The target was a JAB domain-containing protein from Pediococcus. Its site was a face of β-strands and adjoining loops, with hydrophobic side chains in the strands and charged ones nearby. The binder was a nanobody, numbered here sequentially along its chain, as is the target. All structures and outcomes below are computed predictions, with no affinity measurement behind them.

Target sequence: MHLHKIFYALIKNEVIYKQELFAGIISTMAVEPFQIIQTAVLVNTPRIIIAHNHPSGRFDEPSQNDITFTQNLNKILKMVGIELIDSIIVSPNSYYSLADNRLLSE

Starting nanobody: QVQLQESGGGLVQPGGSLRLSCSASGSSISRYRMGWYRQALGKQRELVANISRGGVTNYIDSVKGRFTISRDNAKNMVYLQMNSLKPEDTAVYFCNALQILLYDELILYNYWGQGTQVTVSS

Folding the sequences together gives this model.
Amino acid sequence: MHLHKIFYALIKNEVIYKQELFAGIISTMAVEPFQIIQTAVLVNTPRIIIAHNHPSGRFDEPSQNDITFTQNLNKILKMVGIELIDSIIVSPNSYYSLADNRLLSE
Amino acid sequence: QVQLQESGGGLVQPGGSLRLSCSASGSSISRYRMGWYRQALGKQRELVANISRGGVTNYIDSVKGRFTISRDNAKNMVYLQMNSLKPEDTAVYFCNALQILLYDELILYNYWGQGTQVTVSS
């Protein structure tokens, strides 16, 4: 299973832009917060959703690394006036919303 | 399809309080993340607060401790209690209903009310 991280840009909570930021098979590769912030600024969006999967597809719950990454990203986005609407972990038949589980902020 | 109607806006002095209401029709709000956004003159619409299907709340820093969002799924209502109002809270306030589904593709069910004016004058 390939690792995917997808960026969605929104105006008035409607998707205006979608980009796959990473697709690969190496478990140690990660999209840096900079790439997400850069994309959001270049698109000039006030709102984003990010999504990714786990390599096995058996773990749709976030790892501690997922939580830490998301919370740090959200802090930075708040500073530049961009809303992180959600970070979503996708599995074949379900998804996990970090926002619905109070995980976007410390 | 959900239709949203805000009420409870008005003119208030600094330090005062208002309670905004959002009445939903067409379908139940039980499956939606509900939110309040505001738009001041000449600015982009910004999040104020939201509340998940399960009642998890989130607030922007400038309103924490002053504003309280709540939902009553049985009555199909969402509320924003606004205390200790400041001139910078002056804006049109919008109710939002959002459902995000992501399996093979992103699907958004996204609905807005027409807005209610809140003016805090000194």

Each round was built on and compared with the incumbent, the best design up to that point.

Round 1 combined Y103Q and L106R in CDR3 and was far inferior by the score. The tyrosine had rested against target N93, S94 and Y95, and the leucine against target Y8. The variant had no reliable pose. Putting a charge in place of a hydrophobic contact may have been costly, but the two substitutions were not separated.

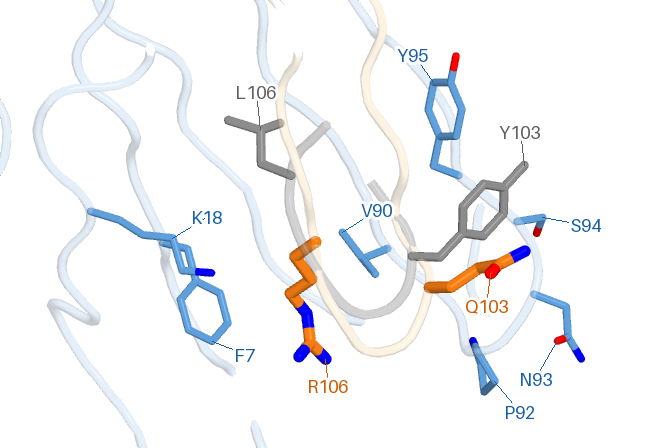
L106R and Y103Q near target F7, K18 and N93 to Y95, with old side chains gray, new ones orange and target residues blue. The close-ups each come from a single predicted structure, whose polar contacts are dashed; the text goes by what most predictions agree on, which may be fewer bonds.

In round 2, Y103N alone was predicted to be advantageous and was kept. The asparagine gave up the tyrosine's packing and made no lasting target contact, while binder L106 gained a backbone hydrogen bond to target K18. Removing the ring may have let CDR3 settle differently.

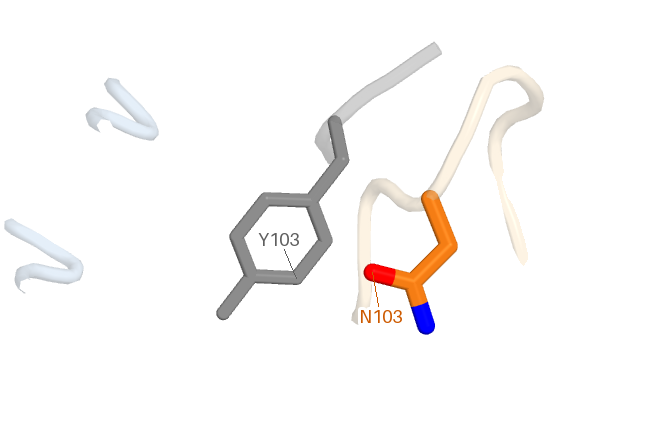
Y103N, with the old binder laid onto the new pose and no target residue close enough to draw.

Round 3 paired L102N with N110D, both in CDR3; the result was superior by the score and became the incumbent. The leucine had contacted target F7, A51, H52 and V90. Its replacement stayed against V90 and hydrogen-bonded to the backbone of target S91 and S94. At binder position 110, a hydrogen bond to the target N13 backbone gave way to a salt bridge with target R47, which binder Y37 and W112 now also reached, although framework R45 and L47 lost their contacts. Either new polar pairing could have driven the gain.

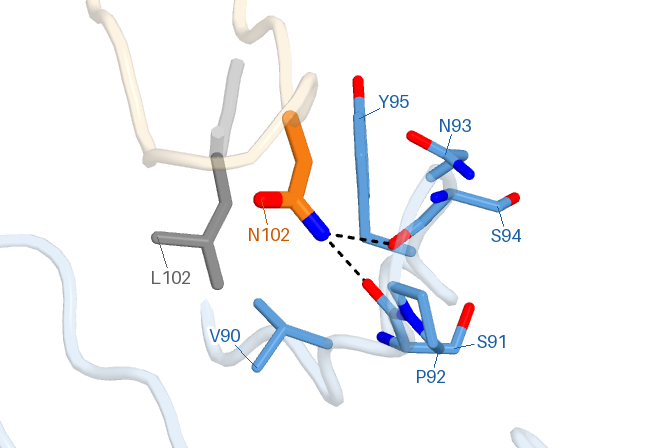
L102N beside target V90 to Y95, with the old binder laid onto the new pose.

Round 4 brought R53F in CDR2 together with L98F, D104I and L106V in CDR3, a set predicted to be severely damaging. Binder R53 had made no stable contact, L98 and D104 had only grazed target I85 and P92, and L106 had leaned on target I88. No trustworthy pose emerged. Added hydrophobic bulk at the margins or a shorter side chain at 106 could have been responsible.

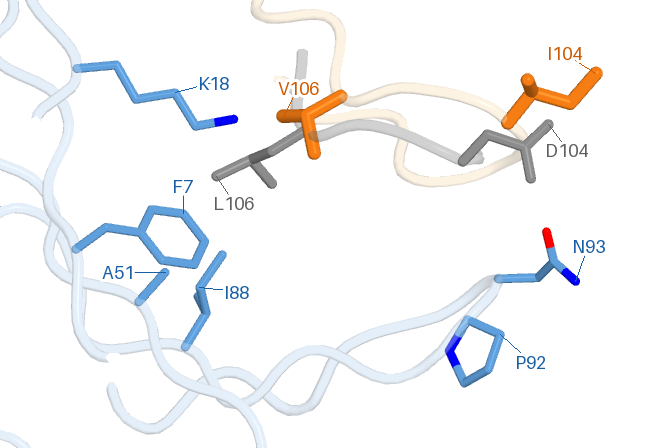
L106V and D104I near target F7, I88 and P92, with the variant laid onto the earlier design's pose.

With S52V in CDR2 and L108R in CDR3, round 5 proved much inferior by the score. The serine had sat against target D100, and the leucine against target V15 and I49. Arginine seems a poor partner for those aliphatic residues, though the variant could not be placed with confidence and the valine may have contributed.

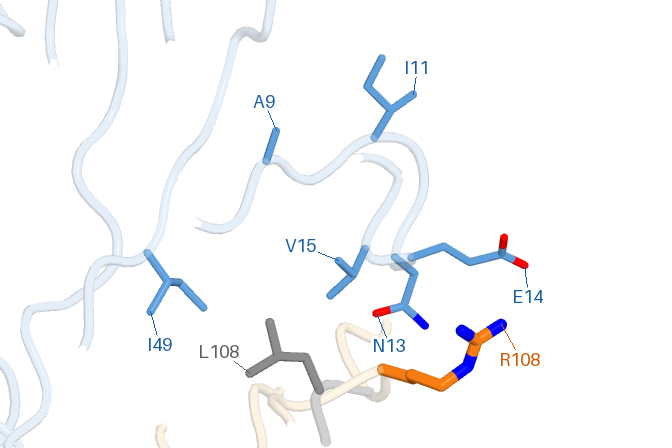
L108R near target N13, V15 and I49.

Round 6 made R33H in CDR1, S52H and V56R in CDR2, and N102S in CDR3, and the predicted damage was large. Binder R33 had formed salt bridges with target D86 and D100, which a mostly neutral histidine would struggle to keep. V56R put a positive charge where valine had touched target R102. The other changes disturbed the packing against target D100 and the hydrogen bonds to target S91 and S94. Without a dependable pose, no single cause stood out.

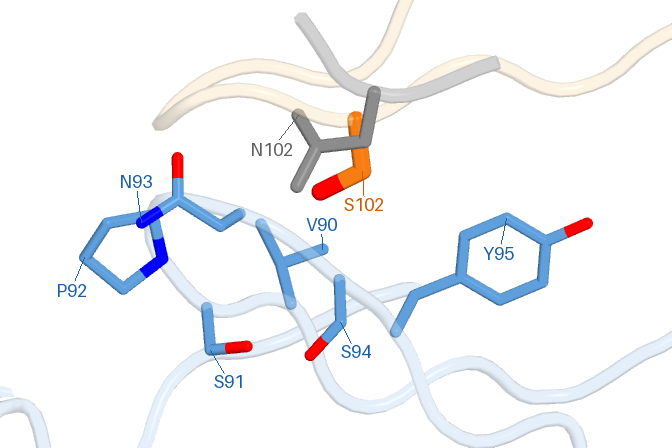
N102S beside target V90, S91 and S94.

Round 7 tested I100R in CDR3, which by itself was predicted to be highly damaging. The isoleucine had nestled against target I88 and Y95 while its backbone hydrogen-bonded to Y95. The arginine variant found no convincing pose, suggesting that this spot needed a compact hydrophobic side chain despite the target's nearby aspartates.

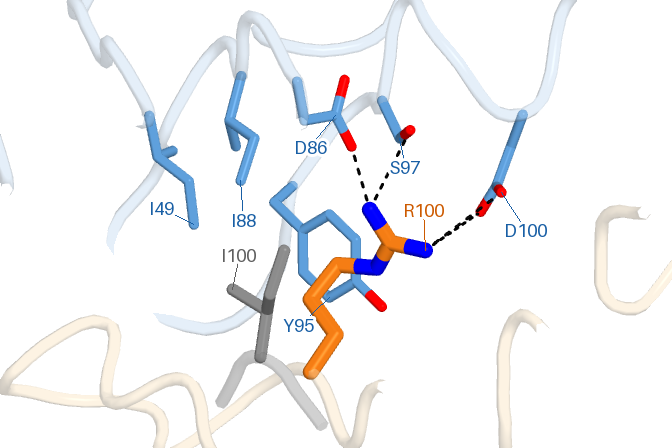
I100R among target I49, D86, I88 and Y95.

Round 8 introduced R33K in CDR1 with S52A, G54N and N58R in CDR2. The variant was superior by the score, and all four were carried forward. Lysine kept the salt bridge to target D100 but dropped the arginine's bonds to target I85, D86 and S97. Alanine preserved the packing against that same D100. Binder positions 54 and 58, previously without stable contacts, now hydrogen-bonded to the target backbone, N54 at D100 and R58 at L84 and I85. Binder V56 also met target D100, so CDR2 appeared more fully engaged, though the credit belonged to the set.

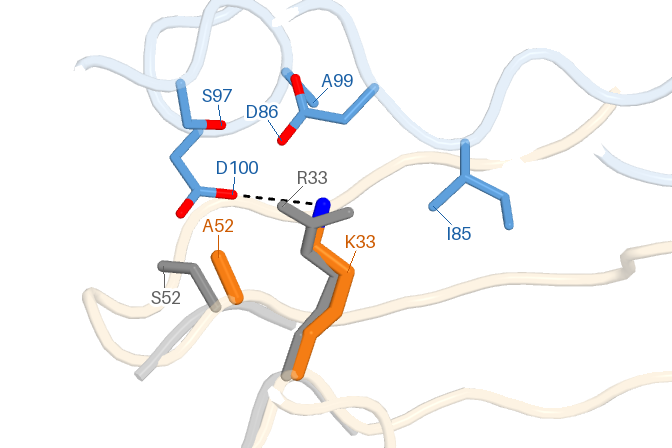
R33K and S52A near target I85, D86, S97 and D100.

In round 9, R58L in CDR2 was predicted to be tolerated, scoring about level, and the incumbent stayed. The hydrogen bonds to target L84 and I85 disappeared, as did binder W112's contacts with target K12. The arginine's bonds therefore seemed dispensable.

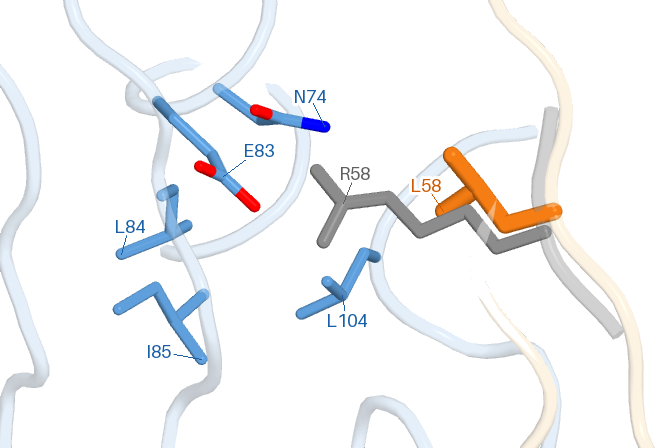
R58L near target E83, L84 and I85.

Round 10 joined N54D in CDR2 to L106I in CDR3 and came out far inferior by the score, with no credible pose. The asparagine had bonded to the backbone of target D100; aspartate lacks its side-chain donor and might be repelled by that acid. Isoleucine's different branching might also have spoiled the leucine's fit against target Y8 and I88.

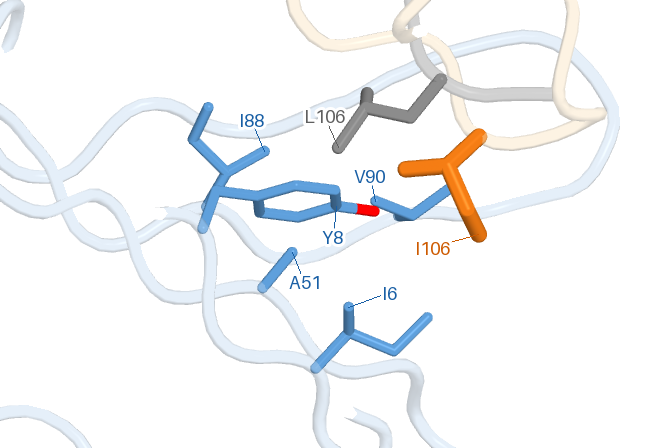
L106I near target Y8, I88 and V90.

The round 11 substitutions, I100K, N102Q, N103L and D110E, all lay in CDR3 and together were predicted to be very damaging. The incumbent had held target Y95 through I100, target S91 and S94 through N102, and target R47 through D110, while N103 only brushed target N93. The variant's placement was uncertain. Lysine at binder position 100 echoed the charge introduced in round 7, making it a plausible but unproven cause.

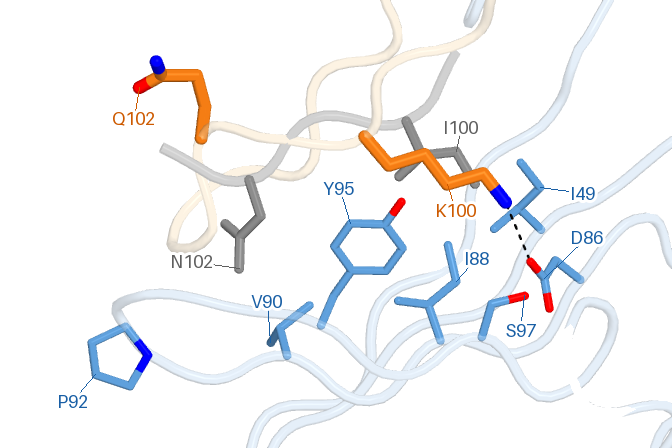
I100K and N102Q near target I88, V90 and Y95.

Round 12 tried R58K in CDR2, and the score judged it greatly inferior. The arginine had bonded to the backbone of target L84 and I85, whereas the lysine variant had no reliable pose. Since leucine had lost those bonds harmlessly, the contacts did not explain this result.

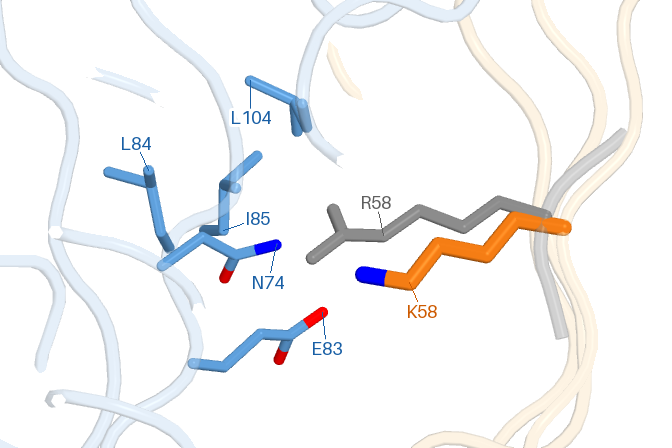
R58K near target E83, L84 and I85.

For round 13, T57D and R58L in CDR2 accompanied L108N and Y111W in CDR3; heavy damage was predicted, and no pose was dependable. Binder T57 and Y111 had only skimmed target R102 and N13, and R58L had been tolerated alone. Binder L108, however, had covered target Y8, L10, V15 and I49, so a polar residue on that hydrophobic patch was the likeliest cause.

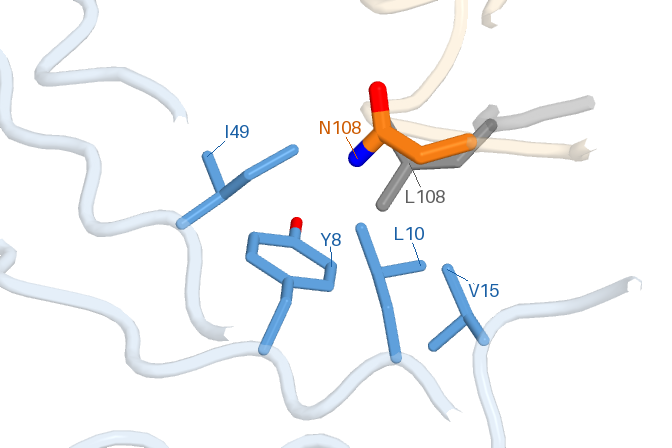
L108N among target Y8, L10, V15 and I49.

Round 14 changed CDR2 with A52M and T57I, giving a design markedly inferior by the score. Methionine reached target A99 as well as D100, while isoleucine lost the threonine's faint touch on target R102. Binder N96 gained a hydrogen bond to target R47, but K33 lost its salt bridge to target D100 and W112 its packing with target K12. The larger residue at 52 may have crowded out the salt bridge.

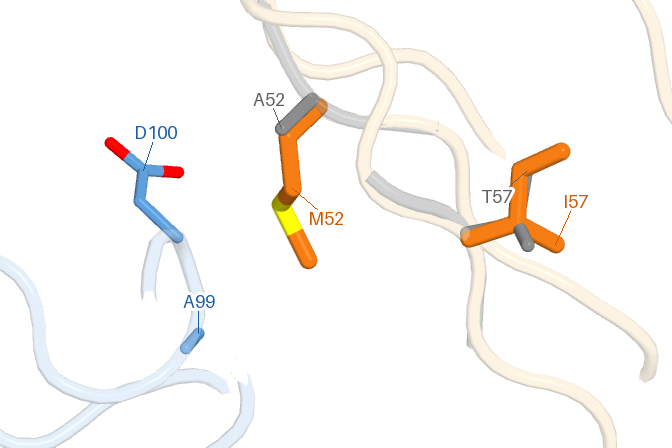
A52M and T57I near target A99 and D100.

In round 15, N54I in CDR2 was predicted to be damaging, though less drastically. Isoleucine still lay against target D100 but lost the hydrogen bond to its backbone, suggesting that the amide offered something packing could not replace.

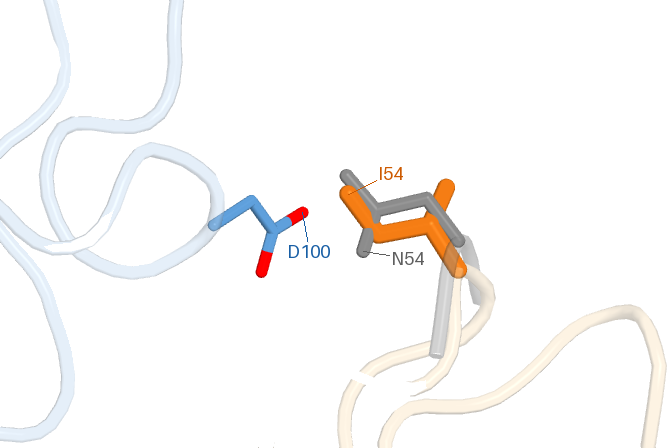
N54I beside target D100.

Round 16 placed L106Y in CDR3, which was inferior by a wide margin in the score. Tyrosine retained the leucine's contacts with target Y8 and I88, added target I6 and V90, and made a backbone hydrogen bond to Y8. Elsewhere, binder N102 gained contact with target Y95 and W112 left target K12. The richer contacts did not account for the drop; the ring may have strained the loop's fit.

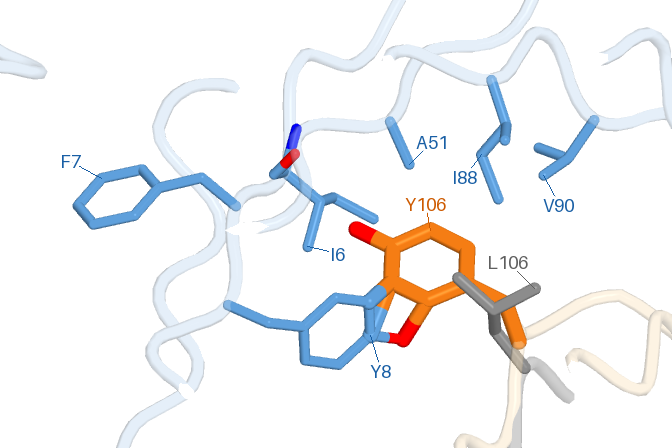
L106Y among target I6, Y8, I88 and V90.

Round 17 made D110E in CDR3, predicted to be tolerated without a gain, so the aspartate was retained. Glutamate kept the salt bridge to target R47 but lost contact with target N13, while binder L108 slipped from target Y8 and W112 from target K12. Charge appeared to matter more than length here.

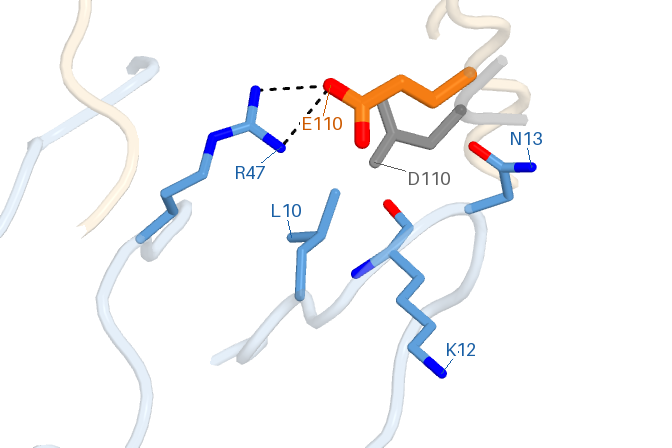
D110E near target K12, N13 and R47.

The best design overall came from round 8 and carried R33K, S52A, G54N, N58R, L102N, Y103N and N110D. It was far superior to the start by the score, with a moderately confident predicted interface.

Final nanobody: QVQLQESGGGLVQPGGSLRLSCSASGSSISRYKMGWYRQALGKQRELVANIARNGVTRYIDSVKGRFTISRDNAKNMVYLQMNSLKPEDTAVYFCNALQILNNDELILYDYWGQGTQVTVSS

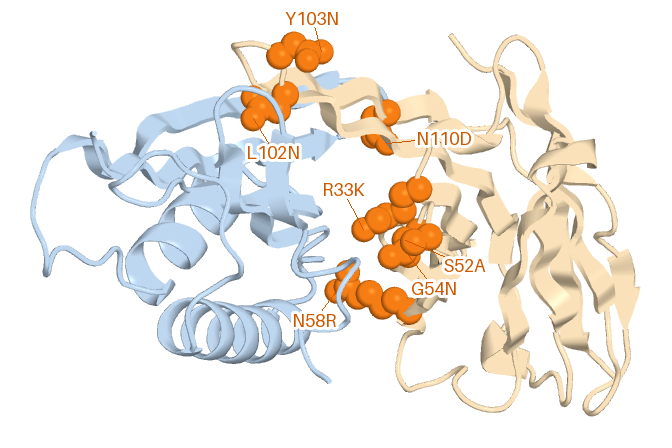
The whole final complex, with the target pale blue, the binder pale orange and side chains that differ from the start as orange spheres.

The predictions favored a hydrophobic CDR3 contact surface flanked by polar anchors. Binder I100 belonged against target Y95, L106 against target Y8 and I88, and L108 on the patch around target V15 and I49. Among the anchors, they favored an acid at binder position 110 for target R47, supported by framework Y37 and W112, and asparagine at 102 for the backbone of target S91 and S94. Around target D100, the preferred arrangement was a positive residue at binder position 33, a small one at 52 and asparagine at 54, although only the last was tested alone. Asparagine was preferred to tyrosine at binder position 103, and 58 accepted arginine or leucine.

The clearest substitutions to avoid were arginine at binder position 100, tyrosine at 106, isoleucine at 54 and lysine at 58. Combined changes also argued, less firmly, against polar or charged residues at 108 and bulk at 52. Additional contacts alone did not ensure better predicted binding.